# Reading a minibinder's interface with a phage Holliday junction resolvase

Our target is a phage Holliday junction resolvase: MKFEFILSNTKRKKEMLNANDRMNWAQKAKITAYLRHIAFLKVSEGKYTTHTKKHPCGLLVTIYAPTKRRMDPPNFYPTVKALIDGMTDAGIWTDDNHEVIKFMTFEYGGLSGLKDKYRIEIEVKEVHE

We start from this minibinder: NEEVEFLEDLMRRALERNQGMLNQVLAIDFANADEEDRKFARIVLGLFKDIKEYNGRRIKEAQ

Co-folded model of the target and the binder:
């Protein structure tokens, strides 16, 4: 199952957090709240089987960038963490701990095909064992 | 009912996870708030409303 988030990271419309960002707590809190909310809504729109300790999952995070500039996908973990928190609030898994989410990978997916927009895919993969 | 117990715990954890941001909203002096503070408040209050309504509905349906 895949979830897609189209997000701006410009000065005019900053909807993303990066590990290298220097921003005050109020700015960070606003972006965090937005990300949690849109992820909650995305999950609540669909139907799915909740992942549990007995039916665990893994996450493949693929980041598509608006330009060919070099980027390091793990630097966007703060954005992904806020999205995962919103998905957790909607109950796609019982908890976001290591017993339910067995792994998380980050990869660069290429160009987003969108002007000034990142595209973040979170794929929930079945894990057996 | 195990499903109801899970959903009640889910809602509790979700509200607790977001409580810090709610506390920040409650500290805003709205008489003097700028548009950034008002936007932040709308986002946070919307998130709390949606969490309660969505999970509350699921609890009722599971009973």
């Amino acid at each position: 199952m895949k979830f897609e988030f189209i997000l701006s990271n410009t000065k005019r419309k900053k909807e993303m957090l990066n590990a290298n960002d220097r921003m005050n707590w109020a700015q960070k809190a606003k972006i965090t709240a937005y990300l949690r909310h849109i992820a909650f809504l995305k999950v609540s729109e669909g139907k799915y089987t909740t992942h549990t300790k007995k039916h665990p999952c893994g996450l493949l995070v693929t980041i598509y960038a608006p330009t060919k500039r070099r980027m390091d996908p793990p630097n966007f973990y703060p954005t992904v963490k806020a999205l995962i928190d919103g998905m957790t609030d909607a109950g796609i898994w019982t908890d976001d701990n290591h017993e339910v989410i067995k792994f998380m990978t980050f990869e660069y997916g290429g160009l987003s095909g969108l002007k000034d927009k990142y595209r973040i895919e979170i794929e929930v993969k079945e894990v057996h064992e | 009912n195990e499903e109801v117990e899970f959903l009640e715990d889910l809602m509790r954890r979700a509200l607790e996870r977001n409580q810090g941001m709610l506390n920040q909203v409650l500290a805003i002096d709205f008489a003097n708030a700028d548009e950034e503070d008002r936007k932040f408040a709308r986002i946070v209050l919307g998130l709390f409303k949606d969490i309660k309504e969505y999970n509350g509905r699921r609890i009722k349906e599971a009973q």

Every structure and change in binding you meet here is a computational prediction, not an experimental observation.

## 1. A14→G

Let's begin in the binder's first helix, where A14 rests against target D89, and remove its methyl group. From what the model says, A14→G likely diminishes binding. Glycine hardly reaches D89, and binder R17 loses contact with target R36 and D85. The methyl probably fills a small space and steadies the helix. The starting design remains our baseline.

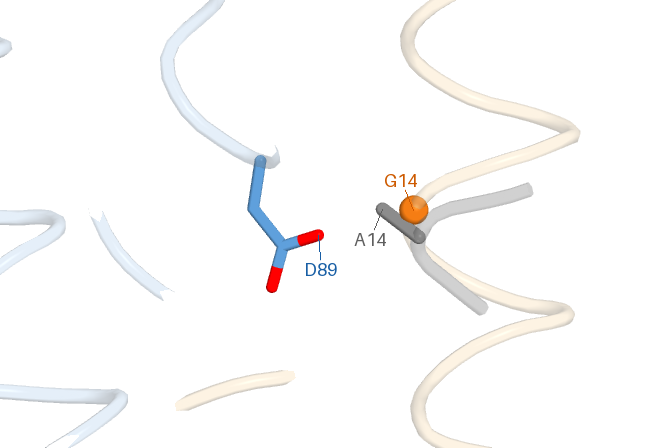
Here is A14→G beside target D89, with the old side chain in gray, the new in orange and the target in blue. These views use one predicted model apiece and draw its polar contacts as dashes; the discussion ignores those that don't recur across predictions.

## 2. F6→M

Earlier in that helix, F6 lies against target T50 and T94. Once F6→M is made, the predicted interaction is undermined. Methionine keeps only T94, while other binder residues both gain and lose contacts. Its flexibility may be a cost, but this mixed picture gives no clear explanation. We keep F6.

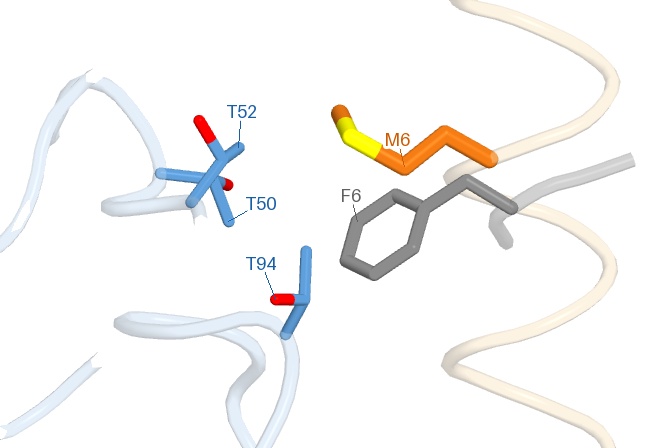
You see F6→M with target T50, T52 and T94.

## 3. L47→Y

Now cross to the second helix, where L47 sits against target H37 and F40. The predicted change in binding for L47→Y is a large increase. Tyrosine keeps both partners, reaches target R36 and hydrogen-bonds to target D89. Its longer, hydroxyl-tipped side chain seems to bridge the aromatic and charged parts of this surface. This design becomes the baseline.

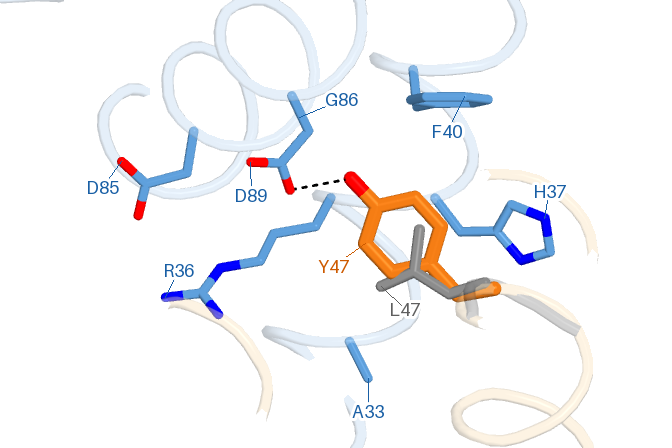
L47→Y appears among target residues including R36, H37, F40 and D89.

## 4. F6→Y/L10→K/F40→W/I43→E

Here we make four mutations together. In the first helix, F6 touches target T50 and T94, and L10 touches target G91. In the second, the binder's own F40 meets target A29 and K30, and I43 meets target K30, A33 and Y34.

According to the model, this combination likely diminishes binding sharply. Y6 makes little contact and W40 keeps the same partners, while K10 and E43 hydrogen-bond to the target's A90 backbone and H37, respectively. Partly burying new charges may cost more than those bonds repay, though we can't single out one mutation. The baseline stands.

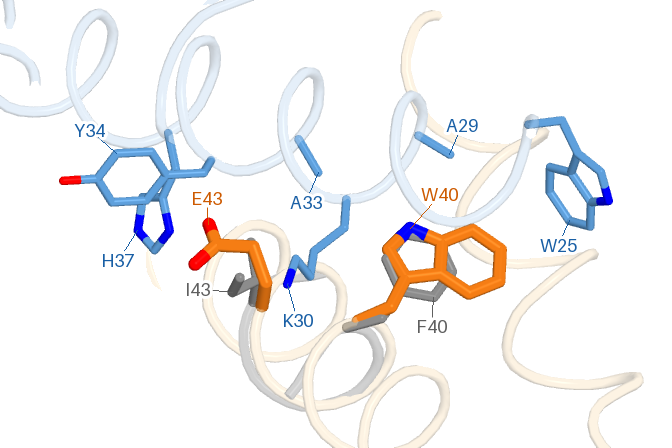
This view shows F40→W/I43→E with target W25, A29, K30, A33, Y34 and H37.

## 5. D50→Y

D50, in the second helix, hydrogen-bonds to target H37. What happens with a ring there? Once D50→Y is made, the modelled interaction is severely undermined. Tyrosine lies against target F40 and L41 but gives up the bond to H37, which suggests that hydrophobic contact is a poor substitute for it. We keep aspartate.

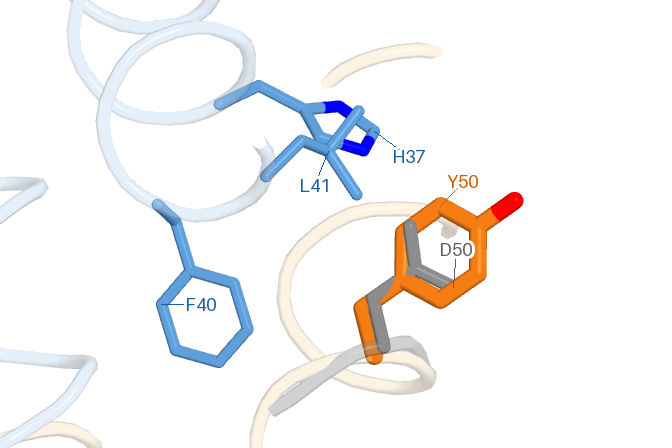
Here is D50→Y with target H37, F40 and L41.

## 6. N55→Y

Farther along that helix, N55 only grazes target F40 and D89. For N55→Y, the computed change in binding is an increase. Tyrosine hydrogen-bonds to the target backbone at D89 and G91, and its binder neighbour Y54 gains a backbone bond at target A90. The likely advantage is reach, with tyrosine spanning a gap that asparagine leaves open in this baseline. We carry Y55 forward.

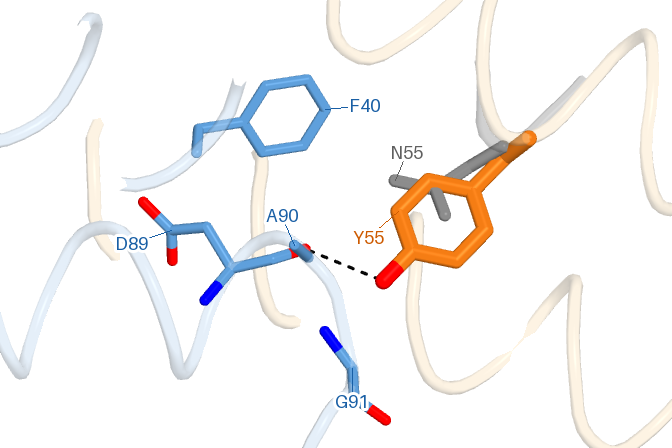
N55→Y is drawn with target F40, D89, A90 and G91.

## 7. R13→K/Q24→K/D50→S/Y54→H

In the first helix, R13 bonds to the target's T94 backbone and pairs with its D95, while Q24 skims target W25 and A29. In the second, D50 bonds to target H37, and Y54 contacts target F40, S44, Y48 and A90.

From what the model says, these mutations together likely leave binding about the same. K13 loses steady contact, but K24 meets W25, H54 bonds to S44, and S50 retains the bond to H37. Gains may be offsetting losses. None is carried forward.

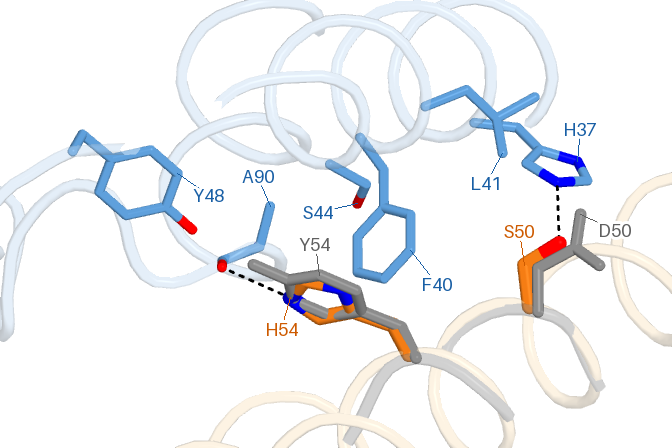
You see D50→S/Y54→H with target H37, F40, L41, S44, Y48 and A90.

## 8. D34→S/E36→D/D37→E/Y47→L

Binder D34, in the connecting loop, and D37, early in the second helix, have no steady partners. Binder E36 forms a salt bridge with target K30, and Y47 spans target R36, H37, F40 and D89.

Once all four mutations are made, the predicted interaction is strengthened. S34 brushes target A26, D36 keeps the salt bridge and adds target A26 and Q27, and binder E37 and F40 both reach target W25. L47 gives up the D89 contact. A closer fit near the loop may be responsible, although no single mutation can take the credit. All four enter the baseline.

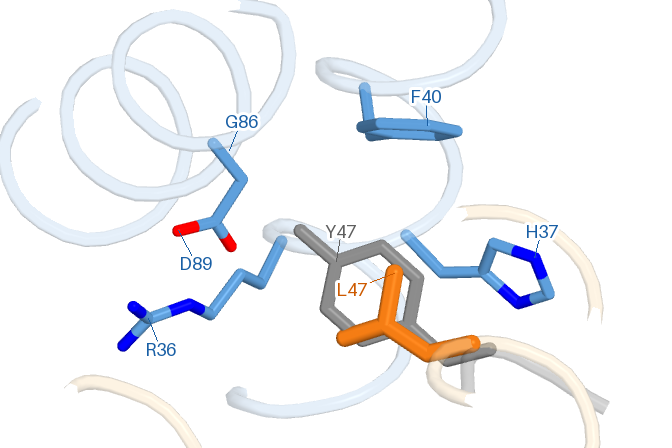
This view shows Y47→L with target R36, H37, F40, G86 and D89.

## 9. A14→L

We return to binder A14, against target D89, and go larger. The predicted effect of A14→L on binding is a decrease. Leucine adds contact with target T88, but binder R13 loses its salt bridge to target D95, and binder R17 trades its bridge to target D89 for one to D96. The bulk probably displaces those arginines. Alanine stays.

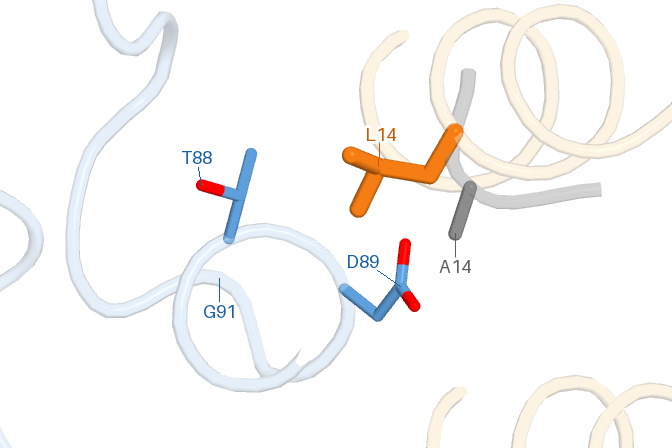
Here is A14→L with target T88, D89 and G91.

## 10. Y54→H

Binder Y54 lies against target F40, S44 and A90, and hydrogen-bonds to target Y48 and the A90 backbone. The model says Y54→H alone likely has no real effect on binding. Histidine keeps everything except the Y48 bond, so a smaller ring appears sufficient. The baseline keeps tyrosine.

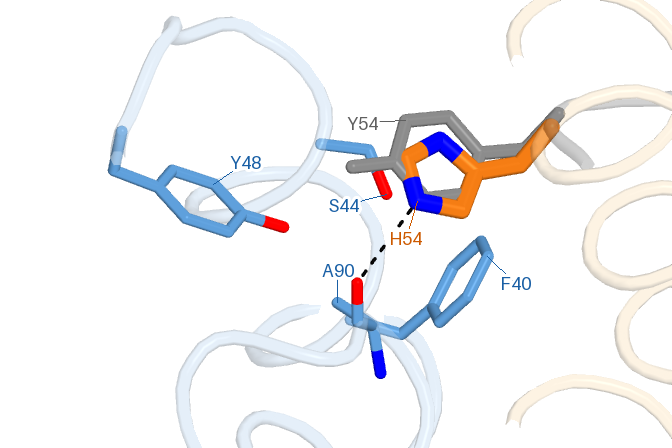
Y54→H appears with target F40, S44, Y48 and A90.

## 11. F40→Y

The binder's F40 now covers target W25, A29, K30 and A33. Once F40→Y is made, the computed interaction is preserved as in the baseline. Tyrosine covers the same patch, so presumably the ring does the work and the hydroxyl adds little. We stay with phenylalanine.

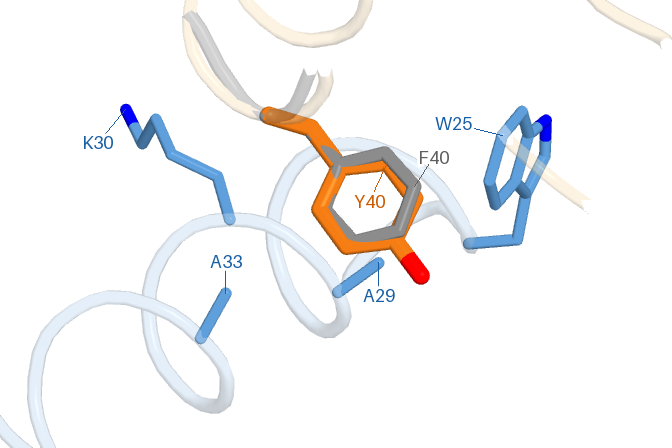
You see binder F40→Y with target W25, A29, K30 and A33.

## 12. L47→Y

Binder position 47 is leucine again, touching target R36, H37 and F40. The predicted change in binding for L47→Y this time is essentially none. Tyrosine regains its bond to target D89, while binder I43 loses contact with H37.

Notice how a mutation's value depends on its surroundings. Leucine already reaches R36 here, perhaps leaving tyrosine less to add. This also points to the three mutations near the loop, as a group, for the gain in design 8. L47 stays.

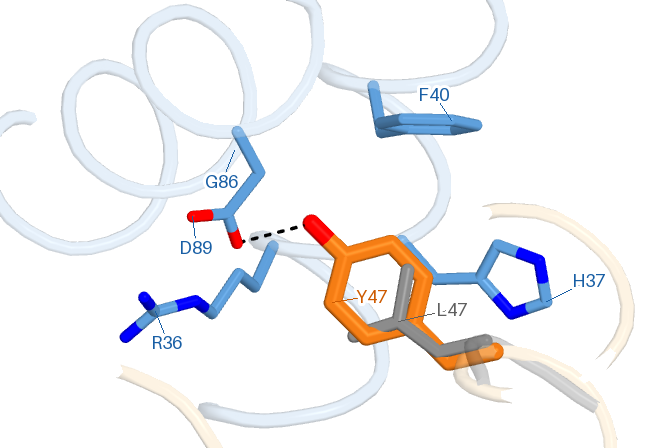
L47→Y is drawn with target R36, H37, F40, G86 and D89.

## 13. F6→L

Back in the first helix, F6 still rests on target T50 and T94. From what the model says, F6→L likely makes little difference to binding. Leucine only brushes those residues, while binder L10 picks up target G91. A ring seems dispensable, though the contacts don't explain why methionine fares worse in the starting design. We keep F6.

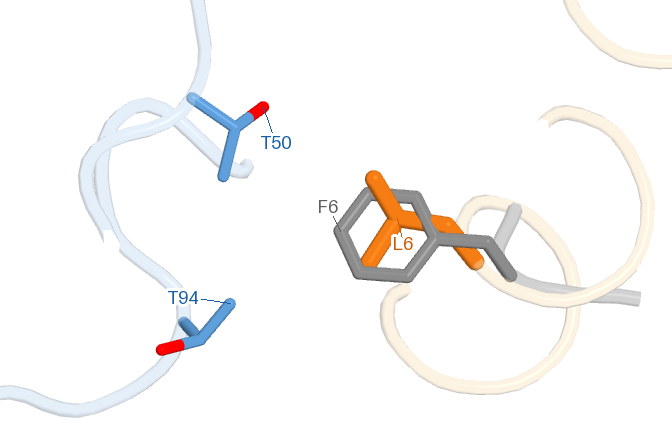
Here is F6→L with target T50 and T94.

## 14. V44→A

V44, in the second helix, makes only glancing contact with target A33. With V44→A in place, the interaction is expected to be preserved. Alanine has no steady partner, so valine probably contributes little to the interface. The baseline is unchanged.

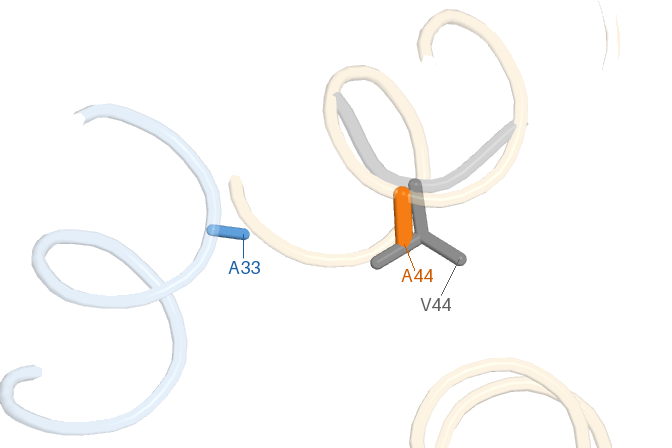
This view shows V44→A with target A33.

## 15. N18→E

N18, in the first helix, hydrogen-bonds to both target R36 and D89. For N18→E, the computed change in binding is negligible. Glutamate forms a salt bridge with R36 but also brings negative charge close to D89. Attraction and repulsion plausibly cancel, and we keep the neutral asparagine.

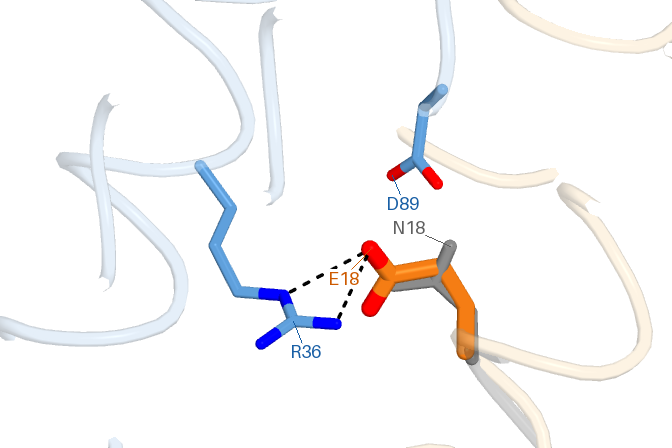
N18→E appears with target R36 and D89.

## 16. E37→V/F40→S/L47→N/Y54→H

These mutations run along the second helix. E37 touches target W25, and binder F40 covers target W25, A29, K30 and A33. L47 meets target R36, H37 and F40, while Y54 contacts target F40, S44, Y48 and A90.

By the model's account, this set likely diminishes binding greatly. V37 and H54 keep their packing, but S40 retains only K30, and N47 only H37. Since Y54→H alone is tolerated, lost hydrophobic coverage at 40 and 47 is the likeliest cause, though we can't separate the mutations. We adopt none.

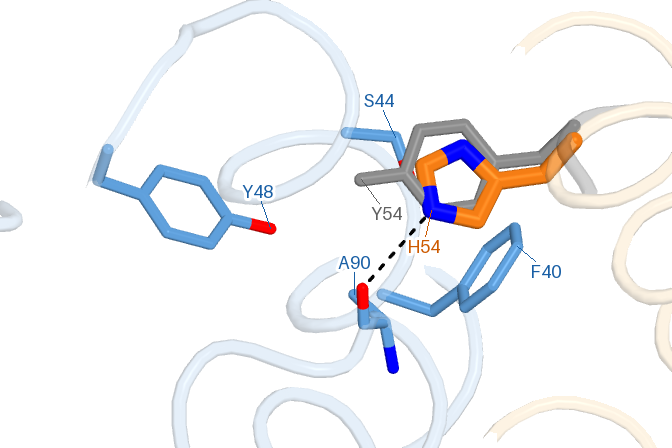
From this set, you see Y54→H with target F40, S44, Y48 and A90.

## 17. Y54→F

Now we remove just the hydroxyl of binder Y54, the residue that bonds to target Y48 and the A90 backbone. Once Y54→F is made, the predicted interaction holds at about the baseline level. Both bonds disappear, yet the ring still lies against target F40, S44 and A90. Packing therefore seems to be this position's main job. Y54 remains.

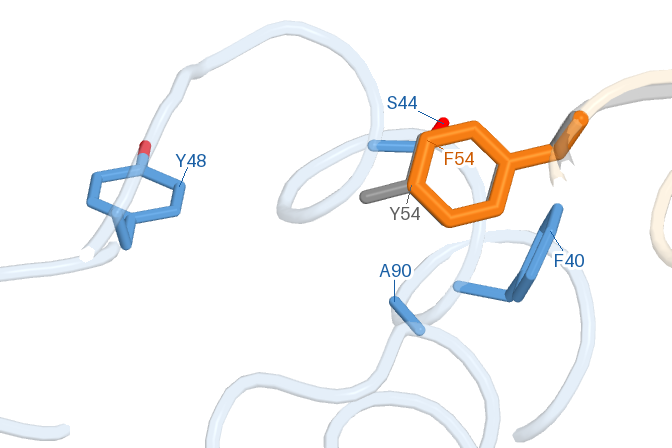
Y54→F is drawn with target F40, S44, Y48 and A90.

## 18. G46→Y

G46, in the second helix, scarcely reaches target H37. The modelled change in binding for G46→Y is next to none. Even tyrosine only skims H37, so its bulk probably points away from the interface. We keep glycine.

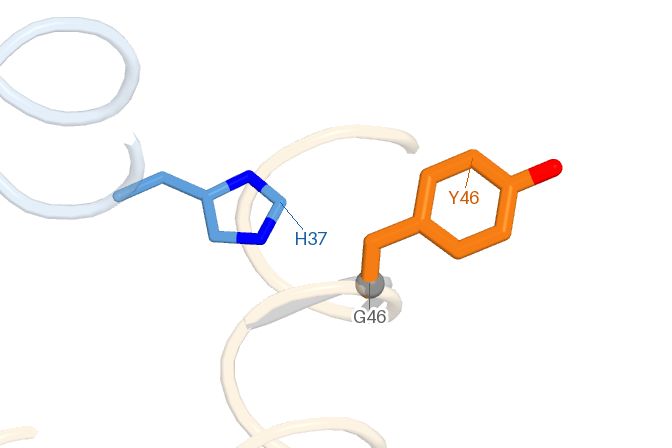
Here is G46→Y with target H37.

## 19. L10→T/I43→F/D50→M/Y55→L

In the first helix, L10 now touches target T94. In the second, I43 meets target A33, Y34 and H37, D50 bonds to that same H37, and Y55 bonds to the target backbone at D89, A90 and G91.

From what the model says, this combination likely diminishes binding. T10 and L55 make only faint contact, F43 trades H37 for target K30, and M50 lies against target H37, F40 and L41. The hydrogen bonds lost at 50 and 55 are plausible causes, but neither is isolated here. The baseline stands.

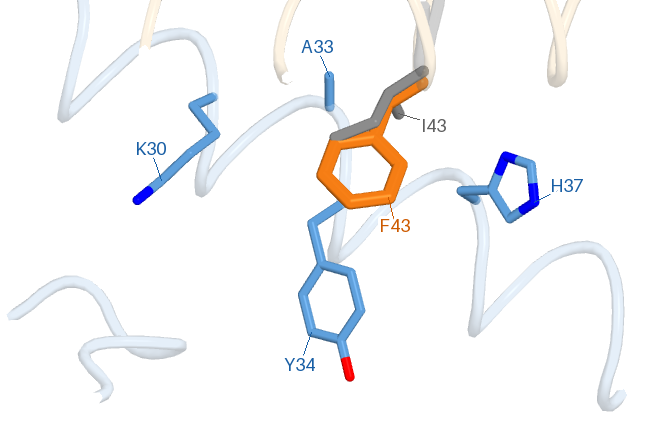
This view shows I43→F with target K30, A33, Y34 and H37.

## What this target wants from a binder

Our best is design 8, which carries D34→S/E36→D/D37→E/N55→Y relative to the start. It is predicted to bind far better than that starting design, and its interface is modelled with confidence.

Here is its sequence: NEEVEFLEDLMRRALERNQGMLNQVLAIDFANASEDERKFARIVLGLFKDIKEYYGRRIKEAQ

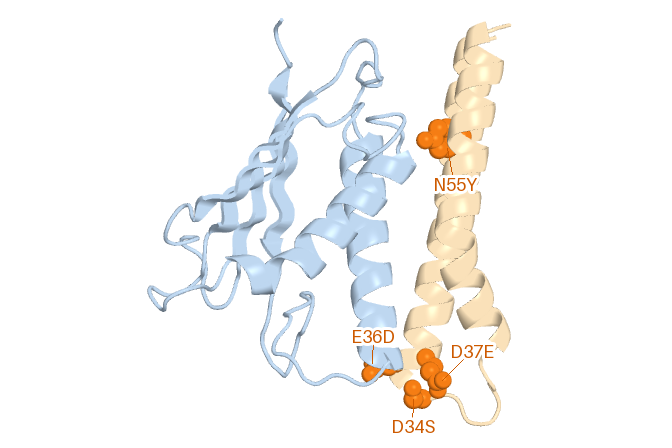
The whole final complex shows the target in pale blue, the binder in pale orange, and side chains that differ from the start as orange spheres.

So what should you take away? The predictions favor a hydrophobic stripe along the binder's second helix. That means an aromatic ring at 40 against target W25, A29, K30 and A33, and leucine or tyrosine at 47 against target H37 and F40, with the binder's isoleucines at 43 and 51 alongside. At 54, tyrosine, phenylalanine and histidine serve about equally.

They also favor well-placed polar groups: a short hydrogen-bonding side chain at 50 for target H37, and tyrosine at 55 to reach the target backbone from D89 to G91. Binder S34, D36 and E37 are favored as a group, facing the target's W25 to K30 stretch. On the first helix, alanine appears to be the best size tried at 14, leaving binder R13, R17 and N18 to engage the charged patch of target R36, D89 and D95.

Binder positions 44 and 46 look forgiving, and position 6 accepts phenylalanine or leucine. The predictions steer you away from glycine or leucine at 14, methionine at 6 and tyrosine at 50. More tentatively, because those mutations come in groups, they also discourage charges at 10 and 43, small polar residues at 40 and 47, and side chains that cannot hydrogen-bond at 50 and 55.